# Mutational analysis of an antibody Fv designed against a PTS transporter subunit

The target is the PTS mannose/fructose/sorbose transporter subunit IIB from Erysipelotrichaceae.

Target sequence: MQKVLISEIHQNREEETRMIRLLRIDERLIHGQVATTWTRQLGVNAIVVANDEAADNELVTMTLRMAAPPGIRVAVKNLRGAVNLLNDKRIADMKILIVADKPKDALELVRQVPGIPSVNIGNFGRVGDRHQRRSLTENFSASEEELEQLREMAELVRCEVQVLPTLPKRDLKQFL

Starting Fv, numbered sequentially along each chain: VH: EVQLVESGGGLVQPGGSLRLSCAASGFTLSKFWIHWVRQAPGKGLEWVASIYKGNDSISYADSVKGRFTISADTSKNTAYLQMNSLRAEDTAVYYCARPYQRALGYWGQGTLVTVSS VL: DIQMTQSPSSLSASVGDRVTITCRASQSIGNNLAWYQQKPGKAPKLLIYSADTLQSGVPSRFSGSRSGTDFTLTISSLQPEDFATYYCQQYYSSTLTFGQGTKVEIK

Predicted starting complex, target first:
């Protein structure tokens, strides 16, 4: 028992010491079965929503908390607050999915949070004015400004297109 | 093309001051962390200071805290290292660097600082 | 601060030899480790990031690996242009730290 337990602890500690599992770009932030599948796949116990507008709106914050699966803690922070939280060593034992709703915010998080291992490109560009955006994938559209943000982000961190965990990963650079 | 060019090195007496410049081209400096790394003659690499001008985040090595000040001027696309109260052990080639995939992917060619009586 | 202990401090090898350099972190850093090559009078050059990922333009004879807090740079068949000093560096924390360096000399 002790030998097996010690071996399992060593392997699990290496995986479990990585606090931040992923940063996902999704224009709906936390929603439906997509949020459920990602939290299960990543083995997270918390979601940090980094969004200025949501953090300033109690109804939106409550809606996001209700959209998360049972047992998953949700912190809704403005961008500065998210950076401060994610760099705080006192929560290093948490397992966190970060969600942002646009490339601009994701890029800033990557710049300021060195613990982000990769960025997942989920859904973006179908909400709002789509005239200035071109389709990069079936689920992701970007303006020229957003494309530049994505190019800069891809210089800093691995970026992969994958709407659901069961789909093949595609390197974002292939679409830029 | 991403380029970093250091300047401002030279000979200075102990207790003196010197300001180094890191001129960036091919990218907007305020959008990335900029690092200063030094190397004493015949010795290894030592990180000195970092700045992210986008939100004024700054970090220093313990060996230079209180003596060195890192800054940036976005209008000139240039980072600076103000070095005060210089000591002989600050003698080194000073490099500036920018990240690529979180590692230091882009380096300048360095500028030599010699602190000697 | 996270200490990076690099070994050996120097080595001599012949062209064609397999060369292994190791680096140990004083705590877990995940894959947040880079390897640099530096030739005399030149700036360091990034070889490997994320512990095992080759930078563009780096020859495939270079490889990196990780086992826990132990990291290895391997040159599978040493070439004359590979004599240089090699450094590991962690970027897990905001206080970046380098190994002491390994000088590789050609016999």
């Amino acid at each position: 028992m002790q030998k097996v337990l010690i071996s399992e602890i060593h392997q699990n500690r290496e995986e479990e010491t990585r606090m931040i599992r992923l940063l996902r770009i999704d224009e709906r932030l936390i929603h439906g079965q997509v949020a459920t599948t990602w939290t299960r796949q990543l083995g997270v116990n918390a979601i940090v929503v980094a969004n200025d507008e949501a953090a300033d709106n109690e109804l939106v914050t409550m809606t996001l908390r209700m959209a998360a699966p049972p047992g998953i803690r949700v912190a809704v922070k403005n961008l500065r607050g998210a950076v401060n939280l994610l760099n705080d060593k006192r929560i290093a034992d948490m397992k966190i999915l970060i969600v942002a709703d646009k490339p601009k915010d994701a890029l800033e998080l990557v710049r300021q949070v060195p613990g982000i291992p990769s960025v997942n490109i989920g859904n973006f560009g179908r909400v709002g004015d789509r005239h200035q955006r071109r389709s990069l994938t079936e689920n992701f559209s970007a303006s020229e400004e957003e494309l530049e943000q994505l190019r800069e982000m891809a210089e800093l961190v691995r970026c992969e297109v994958q709407v659901l965990p069961t789909l093949p990963k595609r390197d974002l650079k292939q679409f830029l | 093309e991403v380029q970093l060019v250091e300047s401002g090195g030279g000979l200075v007496q102990p207790g003196g001051s010197l300001r180094l410049s890191c001129a960036a081209s091919g990218f907007t400096l305020s959008k990335f962390w900029i690092h200063w790394v030094r190397q004493a003659p015949g010795k290894g690499l030592e990180w000195v200071a970092s700045i992210y001008k986008g939100n004024d985040s700054i970090s220093y090595a313990d060996s230079v805290k209180g003596r060195f000040t890192i800054s940036a001027d976005t209008s000139k696309n240039t980072a600076y290292l103000q070095m005060n109260s210089l000591r002989a052990e600050d003698t080194a080639v000073y490099y500036c660097a920018r990240p690529y995939q979180r590692a230091l992917g882009y380096w300048g060619q360095g500028t030599l600082v010699t602190v000697s009586s | 601060d996270i200490q990076m202990t690099q070994s050996p401090s120097s080595l001599s090898a012949s062209v064609g030899d397999r060369v292994t350099i190791t680096c140990r972190a004083s705590q877990s850093i995940g894959n947040n480790l880079a390897w640099y090559q530096q030739k005399p009078g030149k700036a360091p050059k990034l070889l490997i990031y994320s512990a095992d990922t080759l930078q563009s333009g780096v020859p495939s004879r270079f490889s990196g690996s990780r086992s826990g807090t132990d990291f290895t740079l391997t040159i599978s068949s040493l070439q004359p242009e590979d004599f240089a000093t090699y450094y590991c560096q962690q970027y897990y924390s905001s206080t970046l730290t380098f190994g002491q360096g390994t000088k590789v000399e050609i016999k």

All structures and binding outcomes here are predictions drawn from modelled interfaces, not measurements.

## 1. Phenylalanines in CDR-L1 and CDR-L3

The first variant carries light Asn32→Phe/Tyr92→Phe. In the starting design, light Asn32 has no consistent contact and light Tyr92 only grazes target Pro114.

The modelled interaction gets much stronger, and both mutations are kept. Light Phe32 lies against target Gly115, Ile116 and Pro117, while light Phe92 makes only marginal contacts. Covering this largely nonpolar loop with a ring probably helps, although the two mutations are not tested separately.

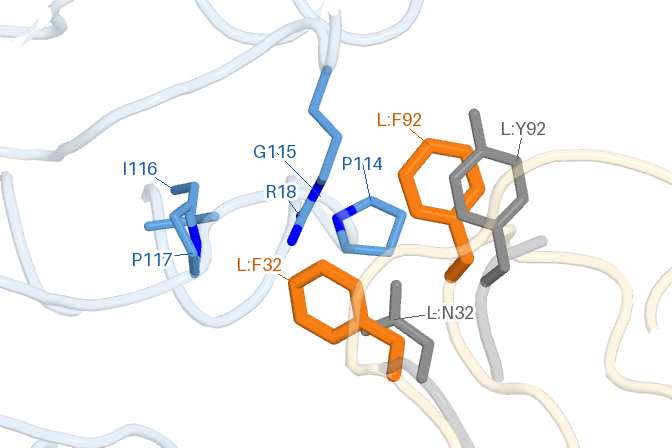
Light Asn32→Phe/Tyr92→Phe, with old side chains in gray, new ones in orange, and target Arg18 and Pro114 to Pro117 in blue. These views use one predicted model apiece and draw its polar contacts as dashes; the text goes by what most predictions agree on, which may be fewer bonds.

## 2. Charged residues in CDR-H1

Heavy Lys31→Arg/Trp33→Glu alters two residues that hydrogen-bond to target Arg111. The lysine also forms a salt bridge with target Glu152.

Predicted binding is far weaker than for variant 1, and the Fv cannot be placed reliably. With no contacts to inspect, one possibility is that glutamate fails because it cannot donate tryptophan's hydrogen bond to the target backbone.

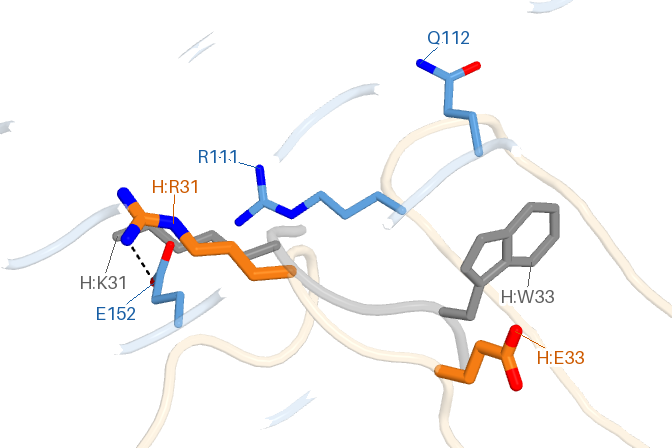
Heavy Lys31→Arg/Trp33→Glu beside target Arg111, Gln112 and Glu152.

## 3. Heavy 33 and light 32

Heavy Trp33→Leu is paired with light Phe32→Trp. The outgoing tryptophan bonds to the backbone of target Arg111, and the phenylalanine covers target Gly115 to Pro117.

The pair weakens the modelled interaction and is discarded. Heavy Leu33 has no side-chain donor and makes no lasting contact. Light Trp32 reaches target Arg18 and Pro117 but leaves Gly115 and Ile116, suggesting that the larger ring fits the loop less well. Either loss could be responsible.

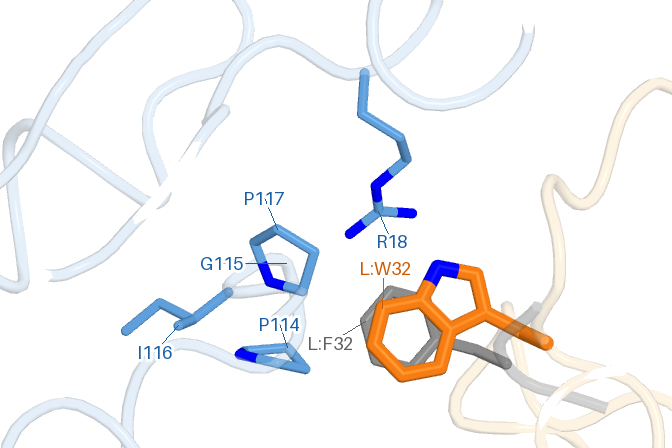
Light Phe32→Trp with target Arg18 and Pro114 to Pro117.

## 4. CDR-H3 and CDR-L3

This variant combines heavy Arg102→Gln with light Tyr91→Phe. The arginine hydrogen-bonds to the backbone of target Val110, Val113 and Pro114, whereas the tyrosine merely brushes Pro114.

A much stronger modelled interaction makes this the best design so far. Heavy Gln102 bonds to the backbone of target Ile116, rests against Val157 and keeps the main-chain bond to Leu156. Light Phe91 has no steady partner. A neutral amide may be easier to bury than arginine, but the contacts do not clearly explain so large a gain.

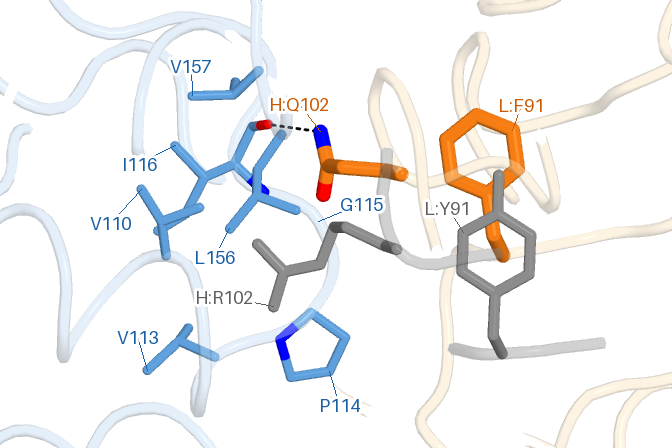
Heavy Arg102→Gln and light Tyr91→Phe near target Val110, Val113 to Ile116, Leu156 and Val157.

## 5. CDR-H1 and CDR-L1

Heavy Lys31→Asp accompanies light Gln27→Thr. The lysine now forms salt bridges with target Glu148 and Glu152, and the glutamine just reaches target Thr17.

The computed interaction gets weaker, so variant 4 stands. Heavy Asp31 keeps the backbone bond to target Arg111 but places a negative charge beside Glu152. Since light Thr27 remains peripheral, replacing attraction with repulsion is the likelier cause.

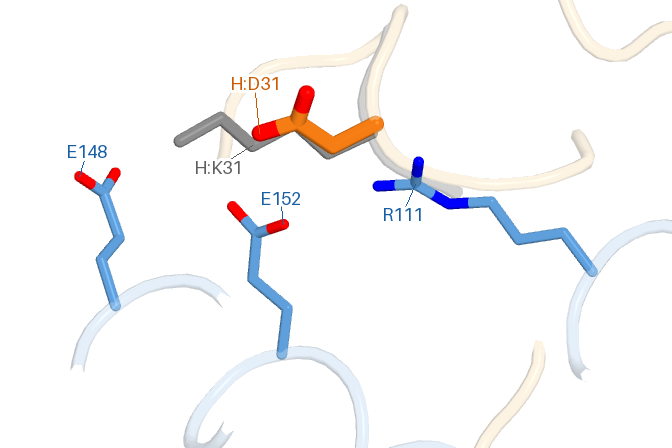
Heavy Lys31→Asp with target Arg111, Glu148 and Glu152.

## 6. Four loops across both chains

Heavy Ser57→Gln/Gln102→Tyr is combined with light Phe32→Asn/Phe92→Tyr. Heavy Ser57 skims target Gln112, and heavy Gln102 bonds to target Ile116. Light Phe32 covers target Gly115 to Pro117, while light Phe92 meets target Thr17 and Gly115.

Modelled binding weakens, and none of the mutations is retained. The Fv shifts, with heavy Tyr102 bonding to the backbone of target Val110 and Val113, and light Tyr92 to that of target Arg18. Light Asn32 contacts only target Gly115. The new bonds may not repay the lost nonpolar contact, though the shift obscures individual effects.

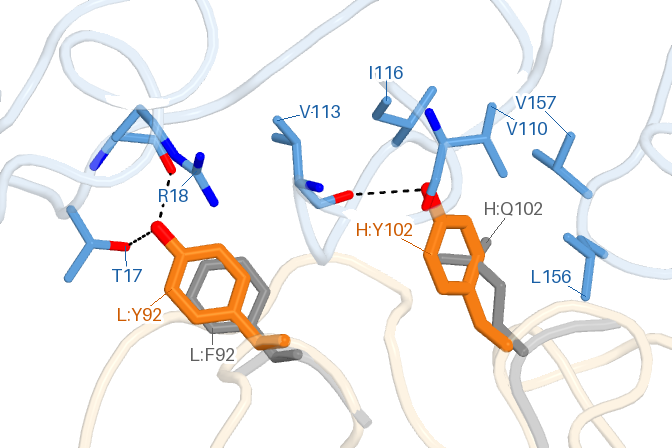
Heavy Gln102→Tyr and light Phe92→Tyr among target Thr17, Arg18, Val110, Val113, Ile116, Leu156 and Val157.

## 7. CDR-H1, CDR-H2 and CDR-L3

Here heavy Trp33→Gln/Asn55→Gly/Ser57→Leu joins light Ser93→Thr. Heavy Trp33 bonds to the backbone of target Arg111, and heavy Asn55 to target Glu108. The heavy and light serines lightly touch target Gln112 and Pro114, respectively.

The modelled interaction gets stronger, and all four mutations are carried forward. Heavy Gln33 preserves the backbone bond, which therefore needs no ring. Heavy Leu57 and Tyr52 both settle against target Gln112. Heavy Gly55 makes no stable contact, but heavy Tyr52 takes over the bond to target Glu108, and light Thr93 stays marginal. Closer packing around target Gln112 plausibly contributes.

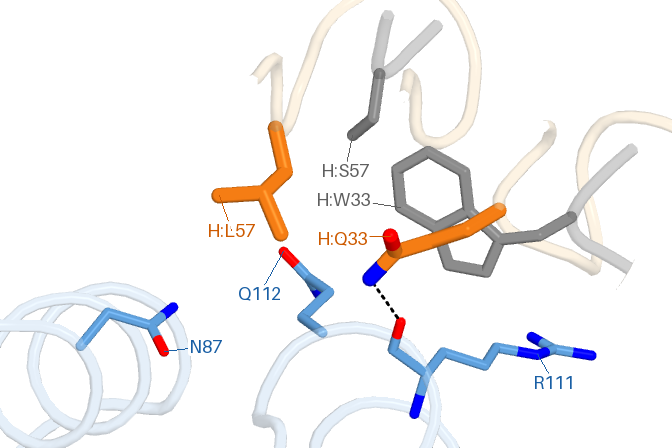
Heavy Trp33→Gln/Ser57→Leu beside target Asn87, Arg111 and Gln112.

## 8. Heavy 102 and light 32

Heavy Gln102→Arg and light Phe32→Asn restore two starting residues. The glutamine bonds to the backbone of target Ile116 and Leu156, and the phenylalanine spans target Gly115 to Pro117.

Predicted strength is essentially unchanged, and variant 7 remains the best design so far. Light Asn32 touches only target Gly115, while heavy Arg102 bonds to the backbone of target Val113 and Ile116 and lies against Ile116 and Val157. The arginine may compensate for the missing ring. Evidently neither replaced residue is indispensable in the model.

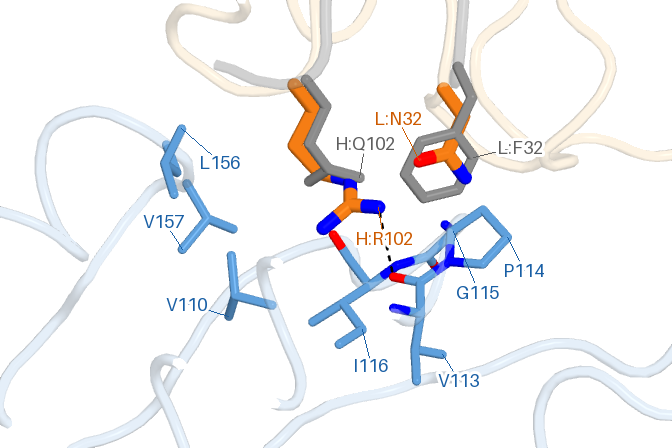
Heavy Gln102→Arg and light Phe32→Asn near target Val110, Val113 to Ile116, Leu156 and Val157.

## 9. CDR-H2 and CDR-H3

Heavy Tyr52→Gln/Leu57→Ala/Tyr100→Phe/Tyr106→Glu involves two patches. Heavy Tyr52 engages target Glu108, Arg111 and Gln112, the last shared with heavy Leu57. Heavy Tyr100 and, faintly, Tyr106 contact target Glu155.

The result is a much weaker modelled interaction with no dependable binding geometry, and the variant is dropped. Smaller CDR-H2 side chains could strip away packing, and heavy Glu106 could repel target Glu155, but both explanations are conjecture.

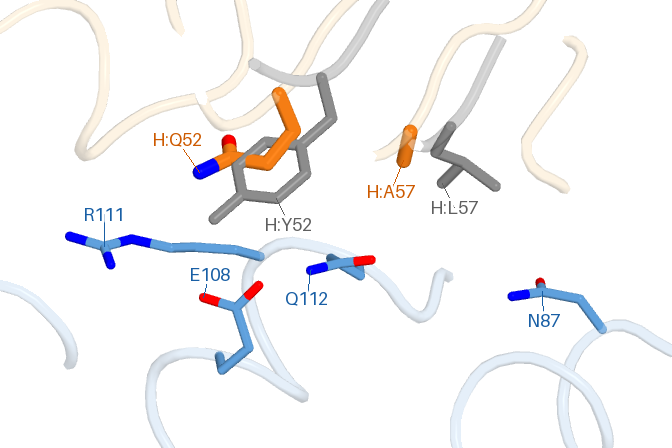
Heavy Tyr52→Gln/Leu57→Ala with target Asn87, Glu108, Arg111 and Gln112.

## 10. CDR-H2, CDR-H3 and CDR-L1

Heavy Asp56→Asn/Leu57→Ile/Arg98→Tyr is tested with light Phe32→His. Heavy Leu57 rests on target Gln112, which heavy Asp56 scarcely reaches. Heavy Arg98 forms a salt bridge with target Glu155, and light Phe32 covers target Gly115 to Pro117.

Predicted binding weakens sharply, and the mutations are rejected. No reliable complex emerges. Tyrosine cannot maintain the salt bridge, and histidine is more polar than phenylalanine; either could matter.

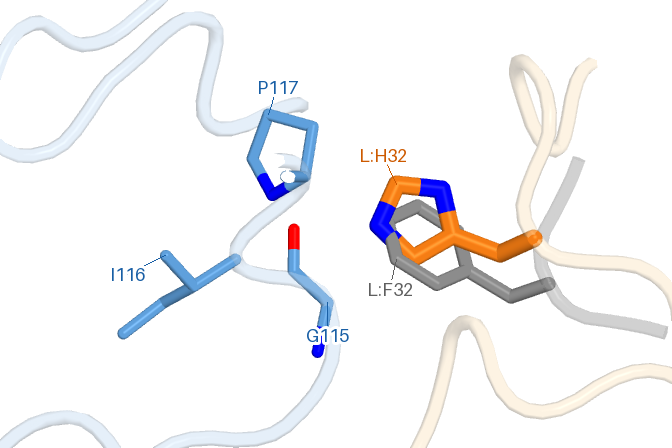
Light Phe32→His beside target Gly115, Ile116 and Pro117.

## 11. Heavy 52 and light 27

Heavy Tyr52→Trp and light Gln27→Arg replace residues that hydrogen-bond to target Glu108 and Thr17, respectively.

Relative to variant 7, which is retained, the modelled interaction gets much weaker. Heavy Trp52 still lies against target Arg111 and Gln112 but loses the Glu108 bond, and light Arg27 finds no lasting contact. Extra bulk apparently cannot replace one or both of these polar contacts.

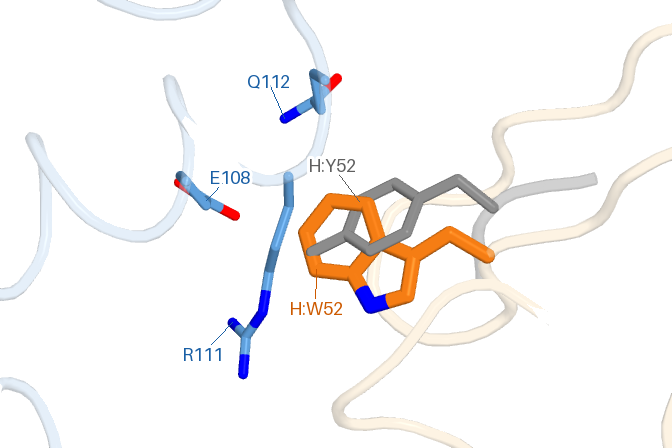
Heavy Tyr52→Trp with target Glu108, Arg111 and Gln112.

## 12. CDR-H1, CDR-L1 and CDR-L3

This variant carries heavy Phe32→Tyr/Gln33→Trp and light Phe32→Asn/Thr93→Leu. The outgoing heavy residues contact target Leu156 and Arg111, respectively. Light Phe32 spans target Gly115 to Pro117, and light Thr93 grazes target Pro114.

The computed interaction is far weaker, so nothing is kept. Both heavy positions hold their contacts, but light Asn32 reaches only target Gly115, and heavy Pro99 loses its packing against target Leu156. Variant 8 tolerates both losses, so they do not explain the drop alone. The light-chain ring may matter more when heavy 102 is glutamine.

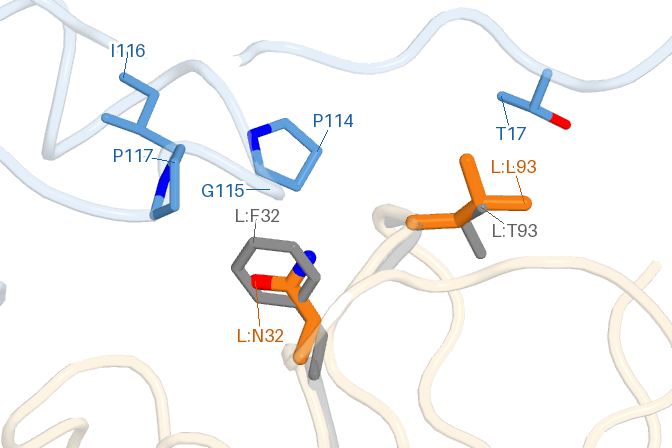
Light Phe32→Asn/Thr93→Leu near target Thr17 and Pro114 to Pro117.

## 13. Other side chains at the same positions

Heavy Phe32→Tyr/Gln33→Phe and light Phe32→Thr/Thr93→Asp replace the same residues, which face target Leu156, Arg111 and the Pro114 to Pro117 loop.

Modelled binding gets weaker, leaving variant 7 in place. Heavy Phe33 cannot bond to the target Arg111 backbone, and light Thr32 covers only target Gly115. New hydrogen bonds from light Thr53 to target Arg158 and from light Phe92 to target Gly115 seem insufficient to compensate.

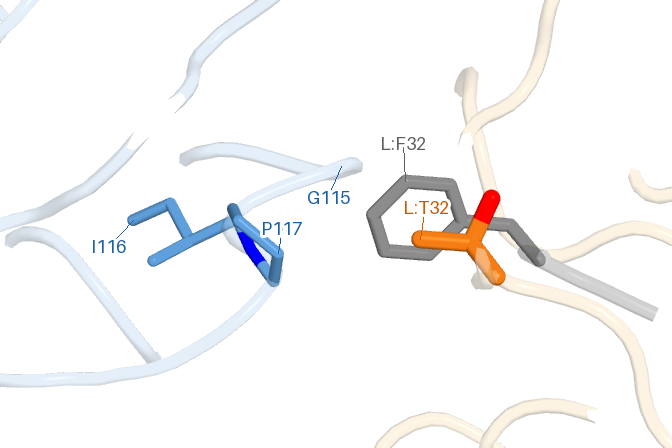
Light Phe32→Thr with target Gly115, Ile116 and Pro117.

## 14. Adjacent glutamines in CDR-H3

Heavy Gln101→Lys/Gln102→Tyr changes two residues that bond to the target backbone, the first at Ala154, Glu155 and Arg158, the second at Ile116 and Leu156.

The modelled interaction weakens, and the pair is set aside. Heavy Lys101 keeps the bond to target Ala154 and the main-chain pairing with Glu155 but loses Arg158. Heavy Tyr102 trades its bond to target Ile116 for bonds to Val110 and Val113. An amide both donates and accepts hydrogen bonds, whereas lysine's side chain only donates, which may account for part of the loss.

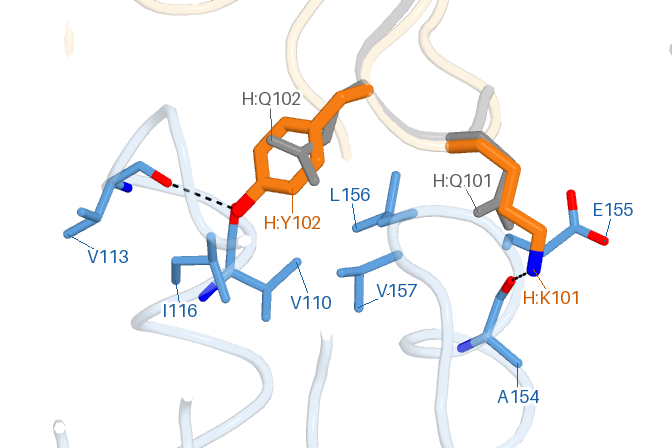
Heavy Gln101→Lys/Gln102→Tyr among target Val110, Val113, Ile116 and Ala154 to Val157.

## The resulting design and the target's preferences

Variant 7 is the best overall, with much stronger predicted binding than the starting Fv. It carries heavy Trp33→Gln/Asn55→Gly/Ser57→Leu/Arg102→Gln and light Asn32→Phe/Tyr91→Phe/Tyr92→Phe/Ser93→Thr.

Final sequence: VH: EVQLVESGGGLVQPGGSLRLSCAASGFTLSKFQIHWVRQAPGKGLEWVASIYKGGDLISYADSVKGRFTISADTSKNTAYLQMNSLRAEDTAVYYCARPYQQALGYWGQGTLVTVSS VL: DIQMTQSPSSLSASVGDRVTITCRASQSIGNFLAWYQQKPGKAPKLLIYSADTLQSGVPSRFSGSRSGTDFTLTISSLQPEDFATYYCQQFFTSTLTFGQGTKVEIK

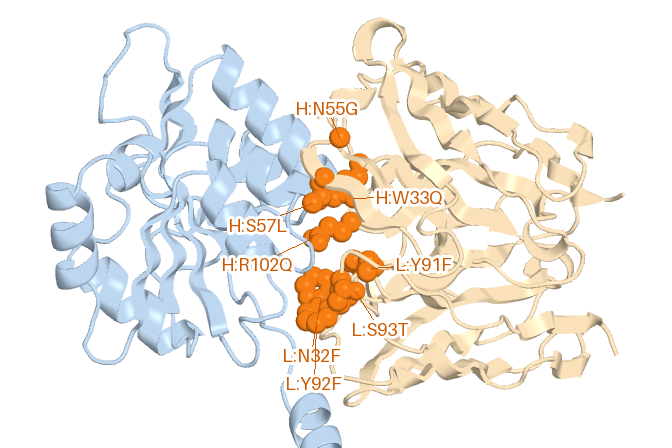
The final complex, with the target in pale blue, the binder in pale orange and side chains that differ from the start as orange spheres.

Because every variant combines mutations, preferences at single positions remain inferences. On the heavy chain, the predictions favor positive charges, Lys31 and Arg98, opposite target Glu152 and Glu155, with nonpolar Phe32 and Pro99 against target Leu156. They also favor side chains that bond to the target backbone: glutamine or tryptophan at heavy 33, glutamine at 101, and glutamine at 102, where arginine can serve in some combinations. Heavy Tyr52 supplies a hydroxyl for target Glu108 and joins heavy Leu57 against target Gln112.

On the light chain, the predictions favor Phe32 over target Gly115 to Pro117 and Phe92 against target Thr17 and Met19. They argue against acidic residues near the target's glutamates, side chains without a donor at heavy 33, tyrosine at heavy 102, and enlarging heavy 52 or light 32 to tryptophan.